Student: The target is a bacterial methylated-DNA-[protein]-cysteine S-methyltransferase DNA binding domain-containing protein, possibly just one domain of it, and the binder is an antibody Fv.

Target: MAPDRHQAIIDAIRDIPEGFVRTYGDVSPGAPRLSARLLATGQVPDGLPWWRVVRADGSLAVGEEQRQRLWAEGVPFKGNKVDLEIARIPHEP

Starting design: VH: QVQLQQSGPRLVRPSQTLSLTCAISGDSSSIRRHSWSWIRQSPSRGLEWLGRTHFSSSWRNDYAVSVKSRITVNPDTSRNQFTLQLNSVTPEDTALYYCARRHETKPFFGIWGQGTLVTVSS VL: QSALTQPASVSGSPGQSITISCTGTSSNIGLFDFVSWYQQHPDKAPKVLLYEVSKRPSGVSSRFSGSKSGNTASLTISGLQAEDQADYHCSSPAINGKLVFGGGTKLTVL

This is the structural model for those sequences.
């Protein structure tokens, strides 16, 4: 386990407030596939707001459950993609 | 632990503006990190969500359709509080008003203020 | 007039089970699996009992359970106790992130 890198990704996901999103690259700068792998394999704490992480173009990796959770939180969409101009919290240093 | 303390007038005349304040205290009470709502309660309509404010790179507000034309929710980060303004009130706005904090990851309100009963009457 | 319909009152005797319904539409309860239930004692703010239809926060008794079918959610209280006498409110998101509540149900324990 690489706790410093994995914990940083987990913290970046945990810190996404209701109604907003980050991209896989936002939560794992330079290594977006790492955050995707952590979420896909369940190497994250229970209760982590995984549905608030979206693809770089605003599309959803998990489909209908993710879309319903984001709709319920008031996340705006353009068609089938999250409107990142309104909803995205960018990467922070 | 976080606490919400409400203040504001108990009597407002019709056509005036109802103004309430919710002050936030406690260690983890950063106003920018959470979603903050106003909810009111009357015998005839029960609980009614009025609106919210929340922050990303700027403050974003969402309001219930029924009050959208009359409501403003204003955060005040310097005083760690947020306010409700409801313009042009009528007796139908008489209610017990609550401020509340949304849970960070679960779809419920976990922390509520003590409530402020506001009567709108001539 | 509330967006979600609840019975105005229900009653039961200690030890019995009771169920409170909450009926909405295909644009709120029928669309989302995010029904929450709140208990409210006199002169107190509401306290969450259930979220996401049936999930209990830490510290809430397993006597409280929830379900949903179509546009109707249900709160069931088993093993009714005197302290369960309170008002009960349901809520759901609606389209575009709005939130709606039921009109509330007064539970009397006889």
């Amino acid at each position: 386990m690489a706790p410093d890198r994995h914990q940083a990704i987990i913290d970046a996901i945990r810190d996404i407030p209701e109604g907003f999103v980050r991209t896989y690259g936002d939560v794992s700068p330079g290594a977006p596939r790492l955050s995707a792998r952590l979420l896909a394999t369940g190497q994250v704490p229970d209760g982590l707001p995984w549905w608030r992480v979206v693809r770089a173009d605003g599309s959803l990796a998990v489909g209908e459950e993710q879309r319903q959770r984001l709709w319920a939180e008031g996340v705006p969409f353009k068609g089938n993609k999250v409107d990142l101009e309104i909803a995205r919290i960018p990467h922070e240093p | 632990q976080v606490q919400l303390q409400q203040s504001g007038p108990r009597l407002v005349r019709p056509s005036q503006t109802l103004s309430l304040t919710c002050a936030i205290s406690g260690d983890s009470s950063s106003i920018r990190r959470h979603s903050w709502s106003w909810i009111r309660q009357s015998p005839s309509r029960g609980l009614e969500w009025l609106g919210r404010t929340h922050f990303s790179s700027s403050w974003r507000n969402d309001y219930a359709v029924s009050v959208k034309s009359r409501i403003t929710v204003n955060p005040d980060t310097s005083r760690n509080q947020f306010t409700l303004q409801l313009n042009s009130v009528t007796p139908e706005d008489t209610a017990l008003y609550y401020c509340a904090r949304r849970h960070e990851t679960k779809p419920f309100f976990g922390i509520w203020g003590q409530g402020t009963l506001v009567t709108v009457s001539s | 007039q509330s967006a979600l319909t609840q019975p105005a009152s229900v009653s039961g005797s200690p030890g019995q089970s009771i169920t409170i319904s909450c009926t909405g539409t295909s644009s709120n309860i029928g669309l989302f699996d995010f029904v929450s239930w709140y208990q409210q004692h006199p002169d107190k703010a509401p306290k969450v009992l259930l979220y996401e239809v049936s999930k209990r926060p830490s510290g809430v008794s397993s006597r409280f359970s929830g379900s949903k079918s179509g546009n109707t959610a249900s709160l069931t209280i088993s093993g009714l106790q005197a302290e369960d006498q309170a008002d009960y409110h349901c809520s759901s998101p609606a389209i575009n992130g709005k939130l709606v509540f039921g009109g509330g149900t007064k539970l009397t324990v006889l």

How does this design sit on the target?

Tutor: It has no reliably predicted placement. Every structure and outcome we discuss is computed, with nothing measured in a lab. Residues are numbered sequentially along each chain, not by an antibody scheme.

Student: Is the variant with lysine in place of heavy-chain Arg52 worth pursuing for binding?

Tutor: No, it is predicted to bind worse than the start. This CDR-H2 mutation keeps the positive charge, but neither design is placed reliably enough for contacts to explain the decline.

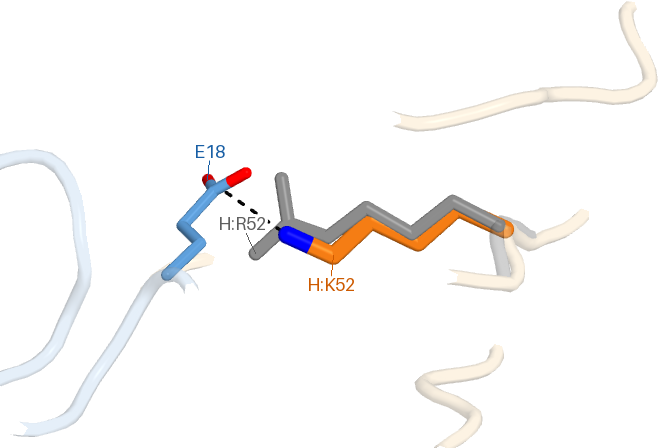
Lysine (orange) in place of heavy-chain Arg52 (gray), with target Glu18 (blue) and the old binder laid onto the new pose. Dashes in these pictures mark polar contacts in a single prediction; only those that persist from model to model count as bonds in the text.

Student: With tyrosine in place of heavy-chain Arg102, should we expect the binder to improve?

Tutor: No, expect a decline. CDR-H3 trades a positive charge for an aromatic ring, but the pose remains uncertain, and so does the cause.

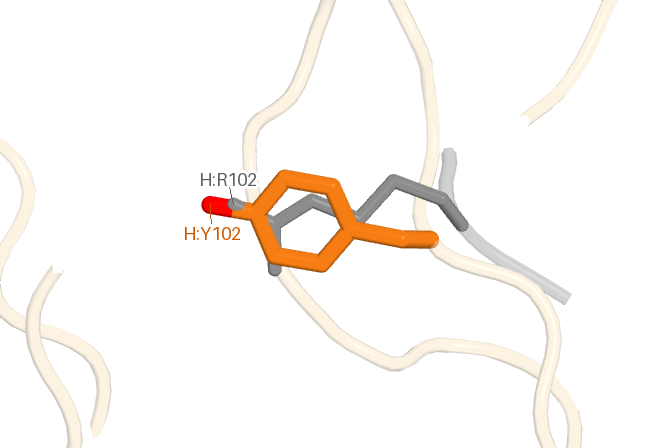
Tyrosine in place of heavy-chain Arg102, with the old binder laid onto the new pose.

Student: Evaluate aspartate in place of light-chain Phe34: better binder, worse binder, or equivalent?

Tutor: Worse, by prediction. A small acid replaces a hydrophobic ring in CDR-L1, again without trustworthy contacts to interpret. The start remains the running best.

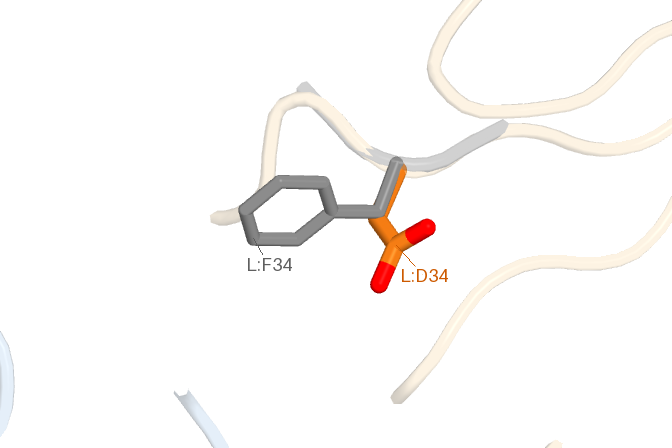
Aspartate in place of light-chain Phe34, with the old binder laid onto the new pose.

Student: True or false: with leucine in place of light-chain Ala94, the antibody binds less tightly than the running best.

Tutor: False; it is predicted to bind more tightly and becomes the running best. A definite pose emerges, in which this CDR-L3 leucine only grazes target Trp71 and Ala72. So little contact hardly explains the gain; perhaps the larger side chain steadies its own loop.

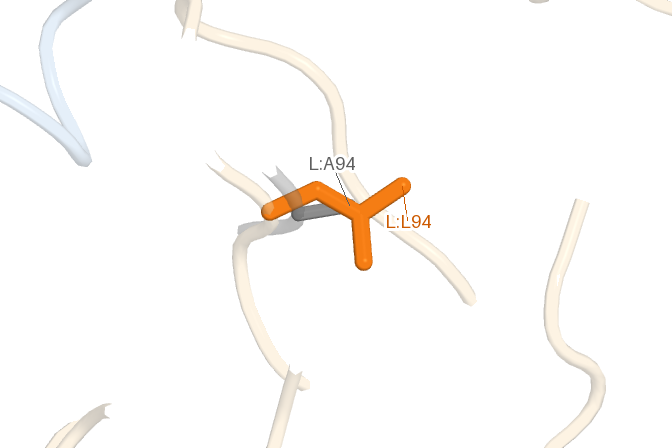
Leucine in place of light-chain Ala94.

Student: Is leucine in place of heavy-chain Thr105 worth pursuing?

Tutor: No, predicted binding is far worse. The CDR-H3 threonine rests against target Pro49 and Trp51, and with leucine the placement becomes uncertain. That spot may have room only for a compact side chain.

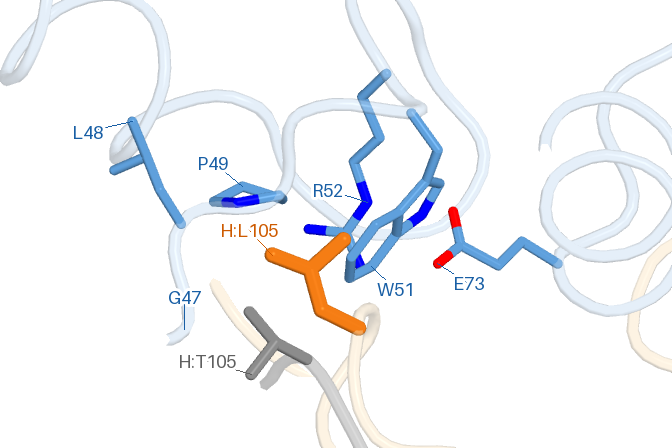
Leucine in place of heavy-chain Thr105, laid onto the earlier pose beside target Pro49, Trp51 and their neighbours.

Student: If we introduced lysine in place of heavy-chain Arg52 now, alongside light-chain Leu94, should we expect improvement?

Tutor: No, expect a decline. The arginine forms a salt bridge with target Glu18 and a hydrogen bond to the backbone of target Glu73, while the lysine variant has no dependable pose. Arginine's broad guanidinium group can probably serve both partners better than a single amine can.

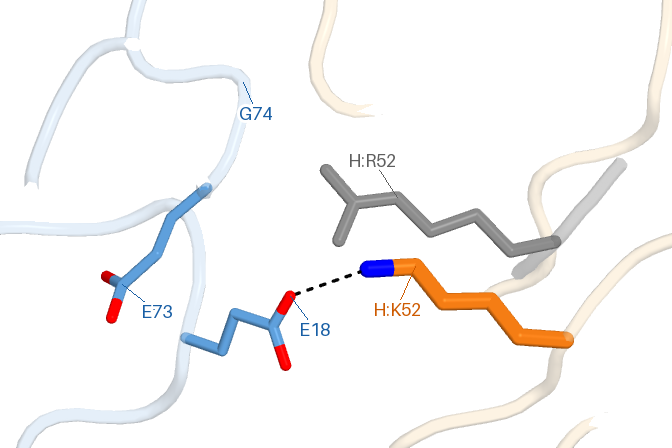
Lysine in place of heavy-chain Arg52, with target Glu18, Glu73 and Gly74.

Student: Evaluate valine in place of light-chain Phe32: better, worse, or equivalent?

Tutor: A far worse binder, as modelled. This CDR-L1 ring lies against Gln68, Trp71 and Ala72 on a target helix, and with valine the antibody has no clear placement. Valine is hydrophobic too, but likely too short to cover that surface.

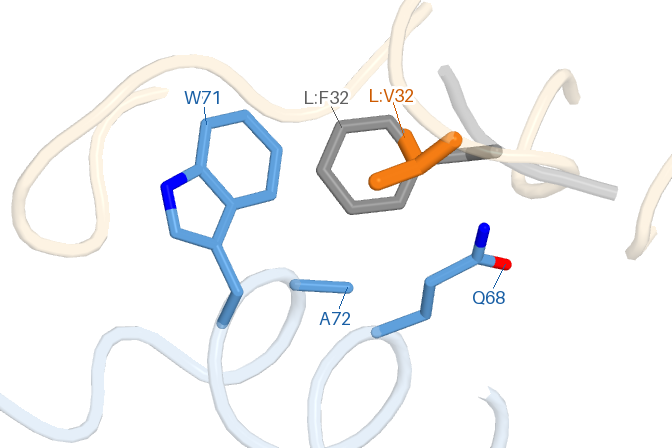
Valine in place of light-chain Phe32, with target Gln68, Trp71 and Ala72.

Student: True or false: methionine in place of light-chain Phe34 weakens binding relative to the running best.

Tutor: True, computed binding is weaker. The phenylalanine meets target Gln68, Arg69 and Ala72 on the same helix, and methionine leaves the pose in doubt. Since aspartate also fares worse here, the position seems to favor a flat, rigid ring.

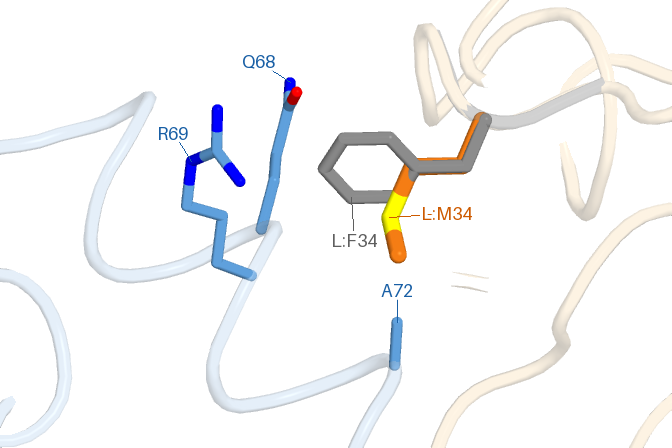
Methionine in place of light-chain Phe34, laid onto the earlier pose beside target Gln68, Arg69 and Ala72.

Student: Is the variant with tyrosine in place of heavy-chain Phe55 worth pursuing?

Tutor: Not for binding, which is predicted to stay about the same. Either ring at this CDR-H2 position merely brushes target Pro17 and Phe20, so the added hydroxyl apparently has little to do. Phenylalanine stays.

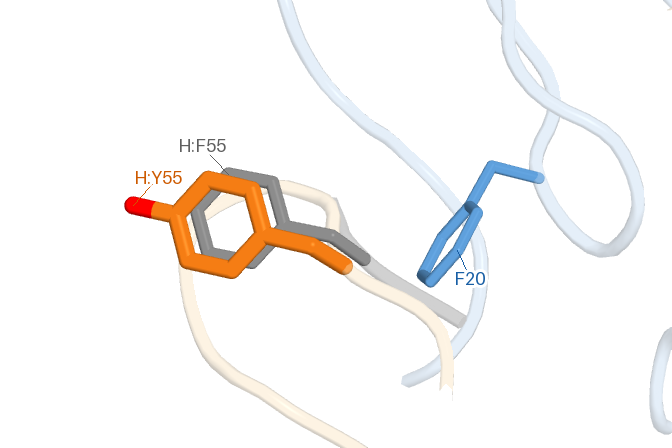
Tyrosine in place of heavy-chain Phe55, with target Phe20.

Student: If we put tyrosine in place of light-chain Gly97, should the binder improve?

Tutor: No, expect a large decline. This CDR-L3 glycine makes a backbone-to-backbone hydrogen bond with target Trp71, and the tyrosine variant cannot be placed with confidence. A bulky ring may obstruct that close approach, or the loop may need a bend that glycine allows.

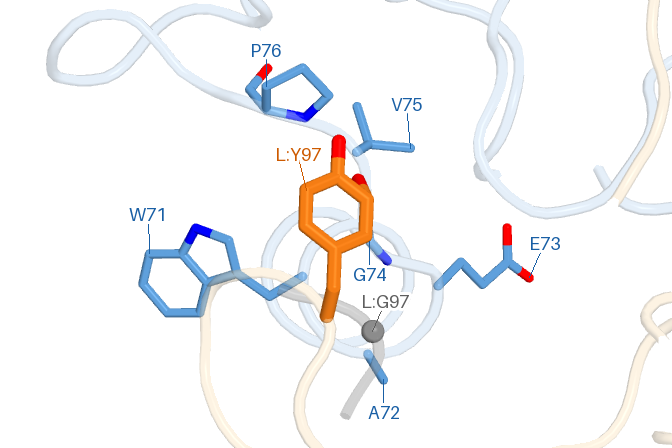
Tyrosine in place of light-chain Gly97, with target residues Trp71 through Pro76.

Student: Evaluate glycine in place of light-chain Asn96: better, worse, or equivalent?

Tutor: A better binder by prediction, and the new running best. Both residues hydrogen-bond through their backbone to the backbone of target Trp71, so the contacts do not explain the gain. Glycine might let CDR-L3 hold that bond with less strain.

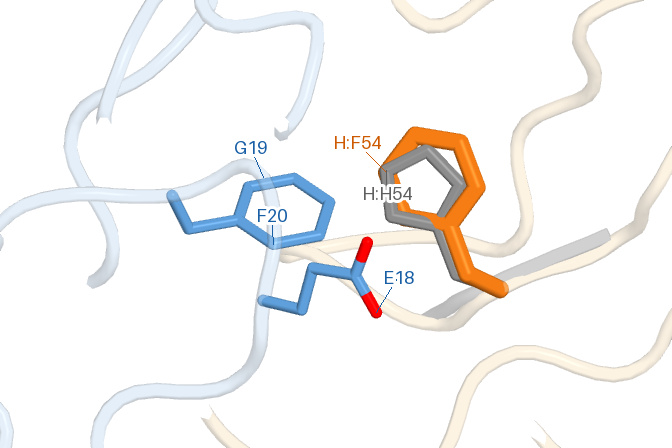
Glycine in place of light-chain Asn96.

Student: Before carrying that mutation forward, take the design whose only mutation is light-chain Leu94. True or false: phenylalanine in place of heavy-chain His54 makes it bind less tightly.

Tutor: True, it is predicted to bind less tightly. The CDR-H2 histidine hydrogen-bonds to the backbone of target Glu18 and sits against target Gly19 and Phe20. With phenylalanine the pose becomes unreliable, perhaps because the larger ring fits poorly against this target loop. Histidine stays, and light-chain Gly96 joins Leu94 in the running best.

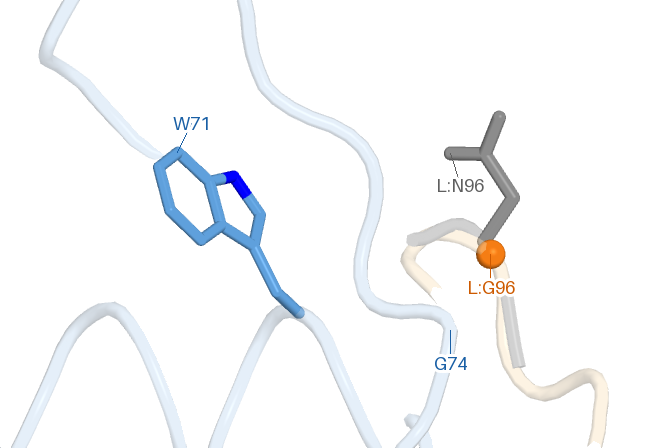
Glycine in place of light-chain Asn96, with target Trp71 and Gly74.

Student: On this running best, is tyrosine in place of heavy-chain Phe55 worth pursuing?

Tutor: Not for binding; the prediction is again essentially unchanged. Both rings still only skim target Pro17 and Phe20, which suggests a position at the rim of the interface. The mutation is not kept.

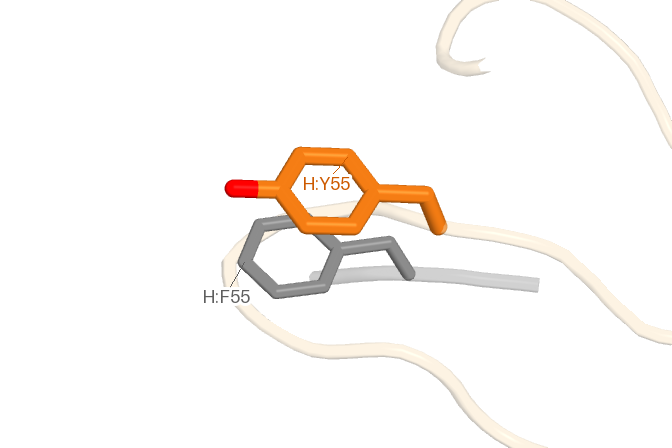
Tyrosine in place of heavy-chain Phe55.

Student: If we introduced lysine in place of heavy-chain Arg102, should we expect improvement?

Tutor: Yes, improvement is expected, and this becomes the running best. Both side chains lie against target Glu18 and form a salt bridge with it, so the contacts do not show why lysine is preferred. Given the decline with tyrosine, positive charge probably matters here, and the slimmer lysine may deliver it more comfortably.

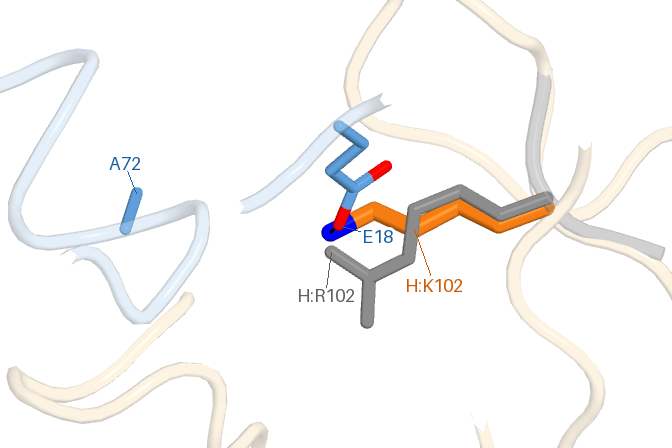
Lysine in place of heavy-chain Arg102, with target Glu18 and Ala72.

Student: Evaluate leucine in place of heavy-chain His54: better, worse, or equivalent?

Tutor: A better binder, as computed, so it is carried forward. Leucine keeps the packing against target Phe20 but gives up the hydrogen bond to the backbone of target Glu18. Elsewhere, light-chain Phe34 loses contact with target Gln68. The hydrogen bond thus seems dispensable. Neither leucine nor phenylalanine can make it, so shape probably separates their outcomes.

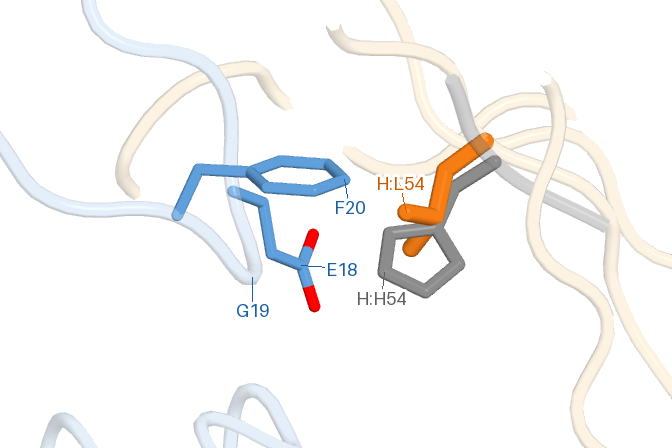
Leucine in place of heavy-chain His54, with target Glu18, Gly19 and Phe20.

Student: True or false: the variant with proline in place of heavy-chain Arg60 binds less tightly than the running best.

Tutor: True, modelled binding is weaker. This CDR-H2 arginine hydrogen-bonds to the backbones of target Gly19 and Gly74 and leans on target Phe20, whereas proline makes no consistent contact. Heavy-chain Arg52 also loses its bond to target Glu73, and heavy-chain Ser56 its packing against target Phe20. Heavy-chain Trp59 now reaches that ring, and light-chain Gly97 regains a backbone bond with target Trp71, but these apparently fail to compensate.

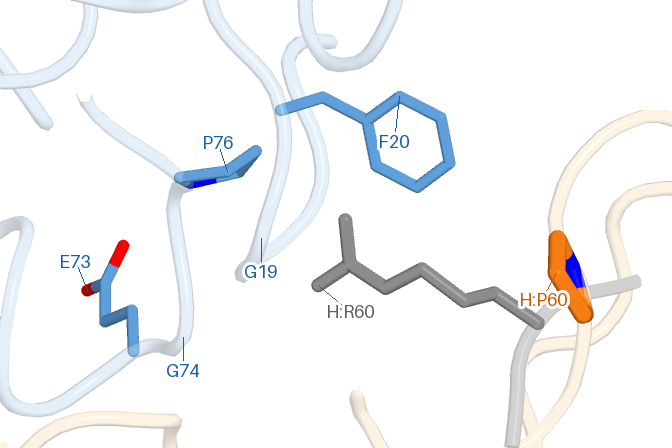
Proline in place of heavy-chain Arg60, with target Gly19, Phe20, Glu73, Gly74 and Pro76.

Student: Is valine in place of heavy-chain Arg60 worth pursuing?

Tutor: No, it is predicted to bind worse. Valine loses both hydrogen bonds and scarcely reaches target Phe20, although light-chain Phe34 recovers contact with target Gln68. Since valine and proline both fall short, losing arginine's reach and hydrogen bonding is a likelier explanation than proline's rigidity alone.

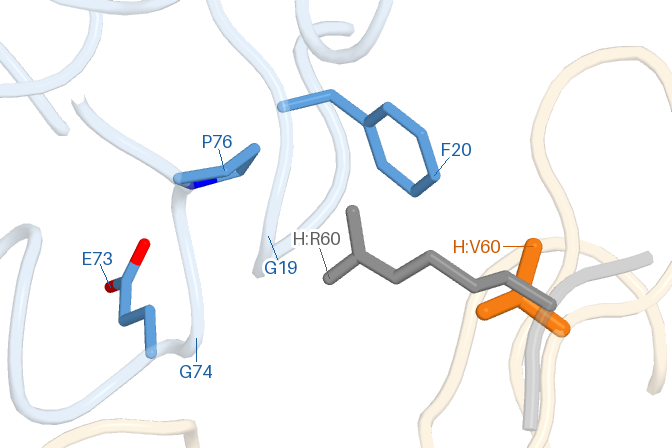
Valine in place of heavy-chain Arg60, with target Gly19, Phe20, Glu73, Gly74 and Pro76.

Student: Which design is best overall?

Tutor: The one with leucine in place of light-chain Ala94, glycine in place of light-chain Asn96, lysine in place of heavy-chain Arg102 and leucine in place of heavy-chain His54. It ranks far above the start, with a confidently predicted interface.

Its sequence: VH: QVQLQQSGPRLVRPSQTLSLTCAISGDSSSIRRHSWSWIRQSPSRGLEWLGRTLFSSSWRNDYAVSVKSRITVNPDTSRNQFTLQLNSVTPEDTALYYCARKHETKPFFGIWGQGTLVTVSS VL: QSALTQPASVSGSPGQSITISCTGTSSNIGLFDFVSWYQQHPDKAPKVLLYEVSKRPSGVSSRFSGSKSGNTASLTISGLQAEDQADYHCSSPLIGGKLVFGGGTKLTVL

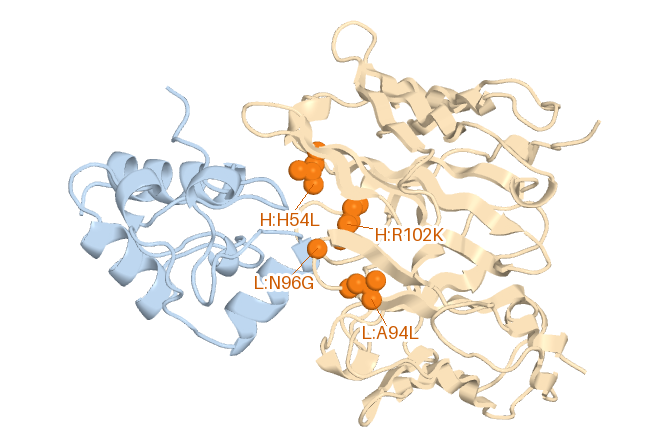
The whole final complex, with the target pale blue, the binder pale orange and side chains that differ from the start as orange spheres.

Student: What does this target want from a binder?

Tutor: On the target helix carrying Gln68, Arg69, Trp71 and Ala72, the predictions favor hydrophobic cover from the light chain: rings at Phe32 and Phe34, supported by Leu31, Pro93 and Ile95. Light-chain Glu52 pairs with target Arg69. In CDR-L3 they favor leucine at 94 and glycines at 96 and 97, where the backbone approaches target Trp71.

Around target Glu18, they favor two positive heavy-chain residues, arginine at 52 and lysine at 102, so equal charge does not make the two interchangeable. Target Phe20 is met by heavy-chain Leu54, Ser56 and Arg60, with that arginine also bonding to two target loops. Compact heavy-chain Thr105 suits target Pro49 and Trp51, while the backbone of heavy-chain Glu104 bonds to the target's own Arg52.

The predictions argue against extra bulk at light-chain 97 or heavy-chain 105, removing either CDR-L1 ring, shortening heavy-chain Arg60, and putting phenylalanine at heavy-chain 54 or tyrosine at heavy-chain 102. Heavy-chain 55 takes phenylalanine or tyrosine about equally well.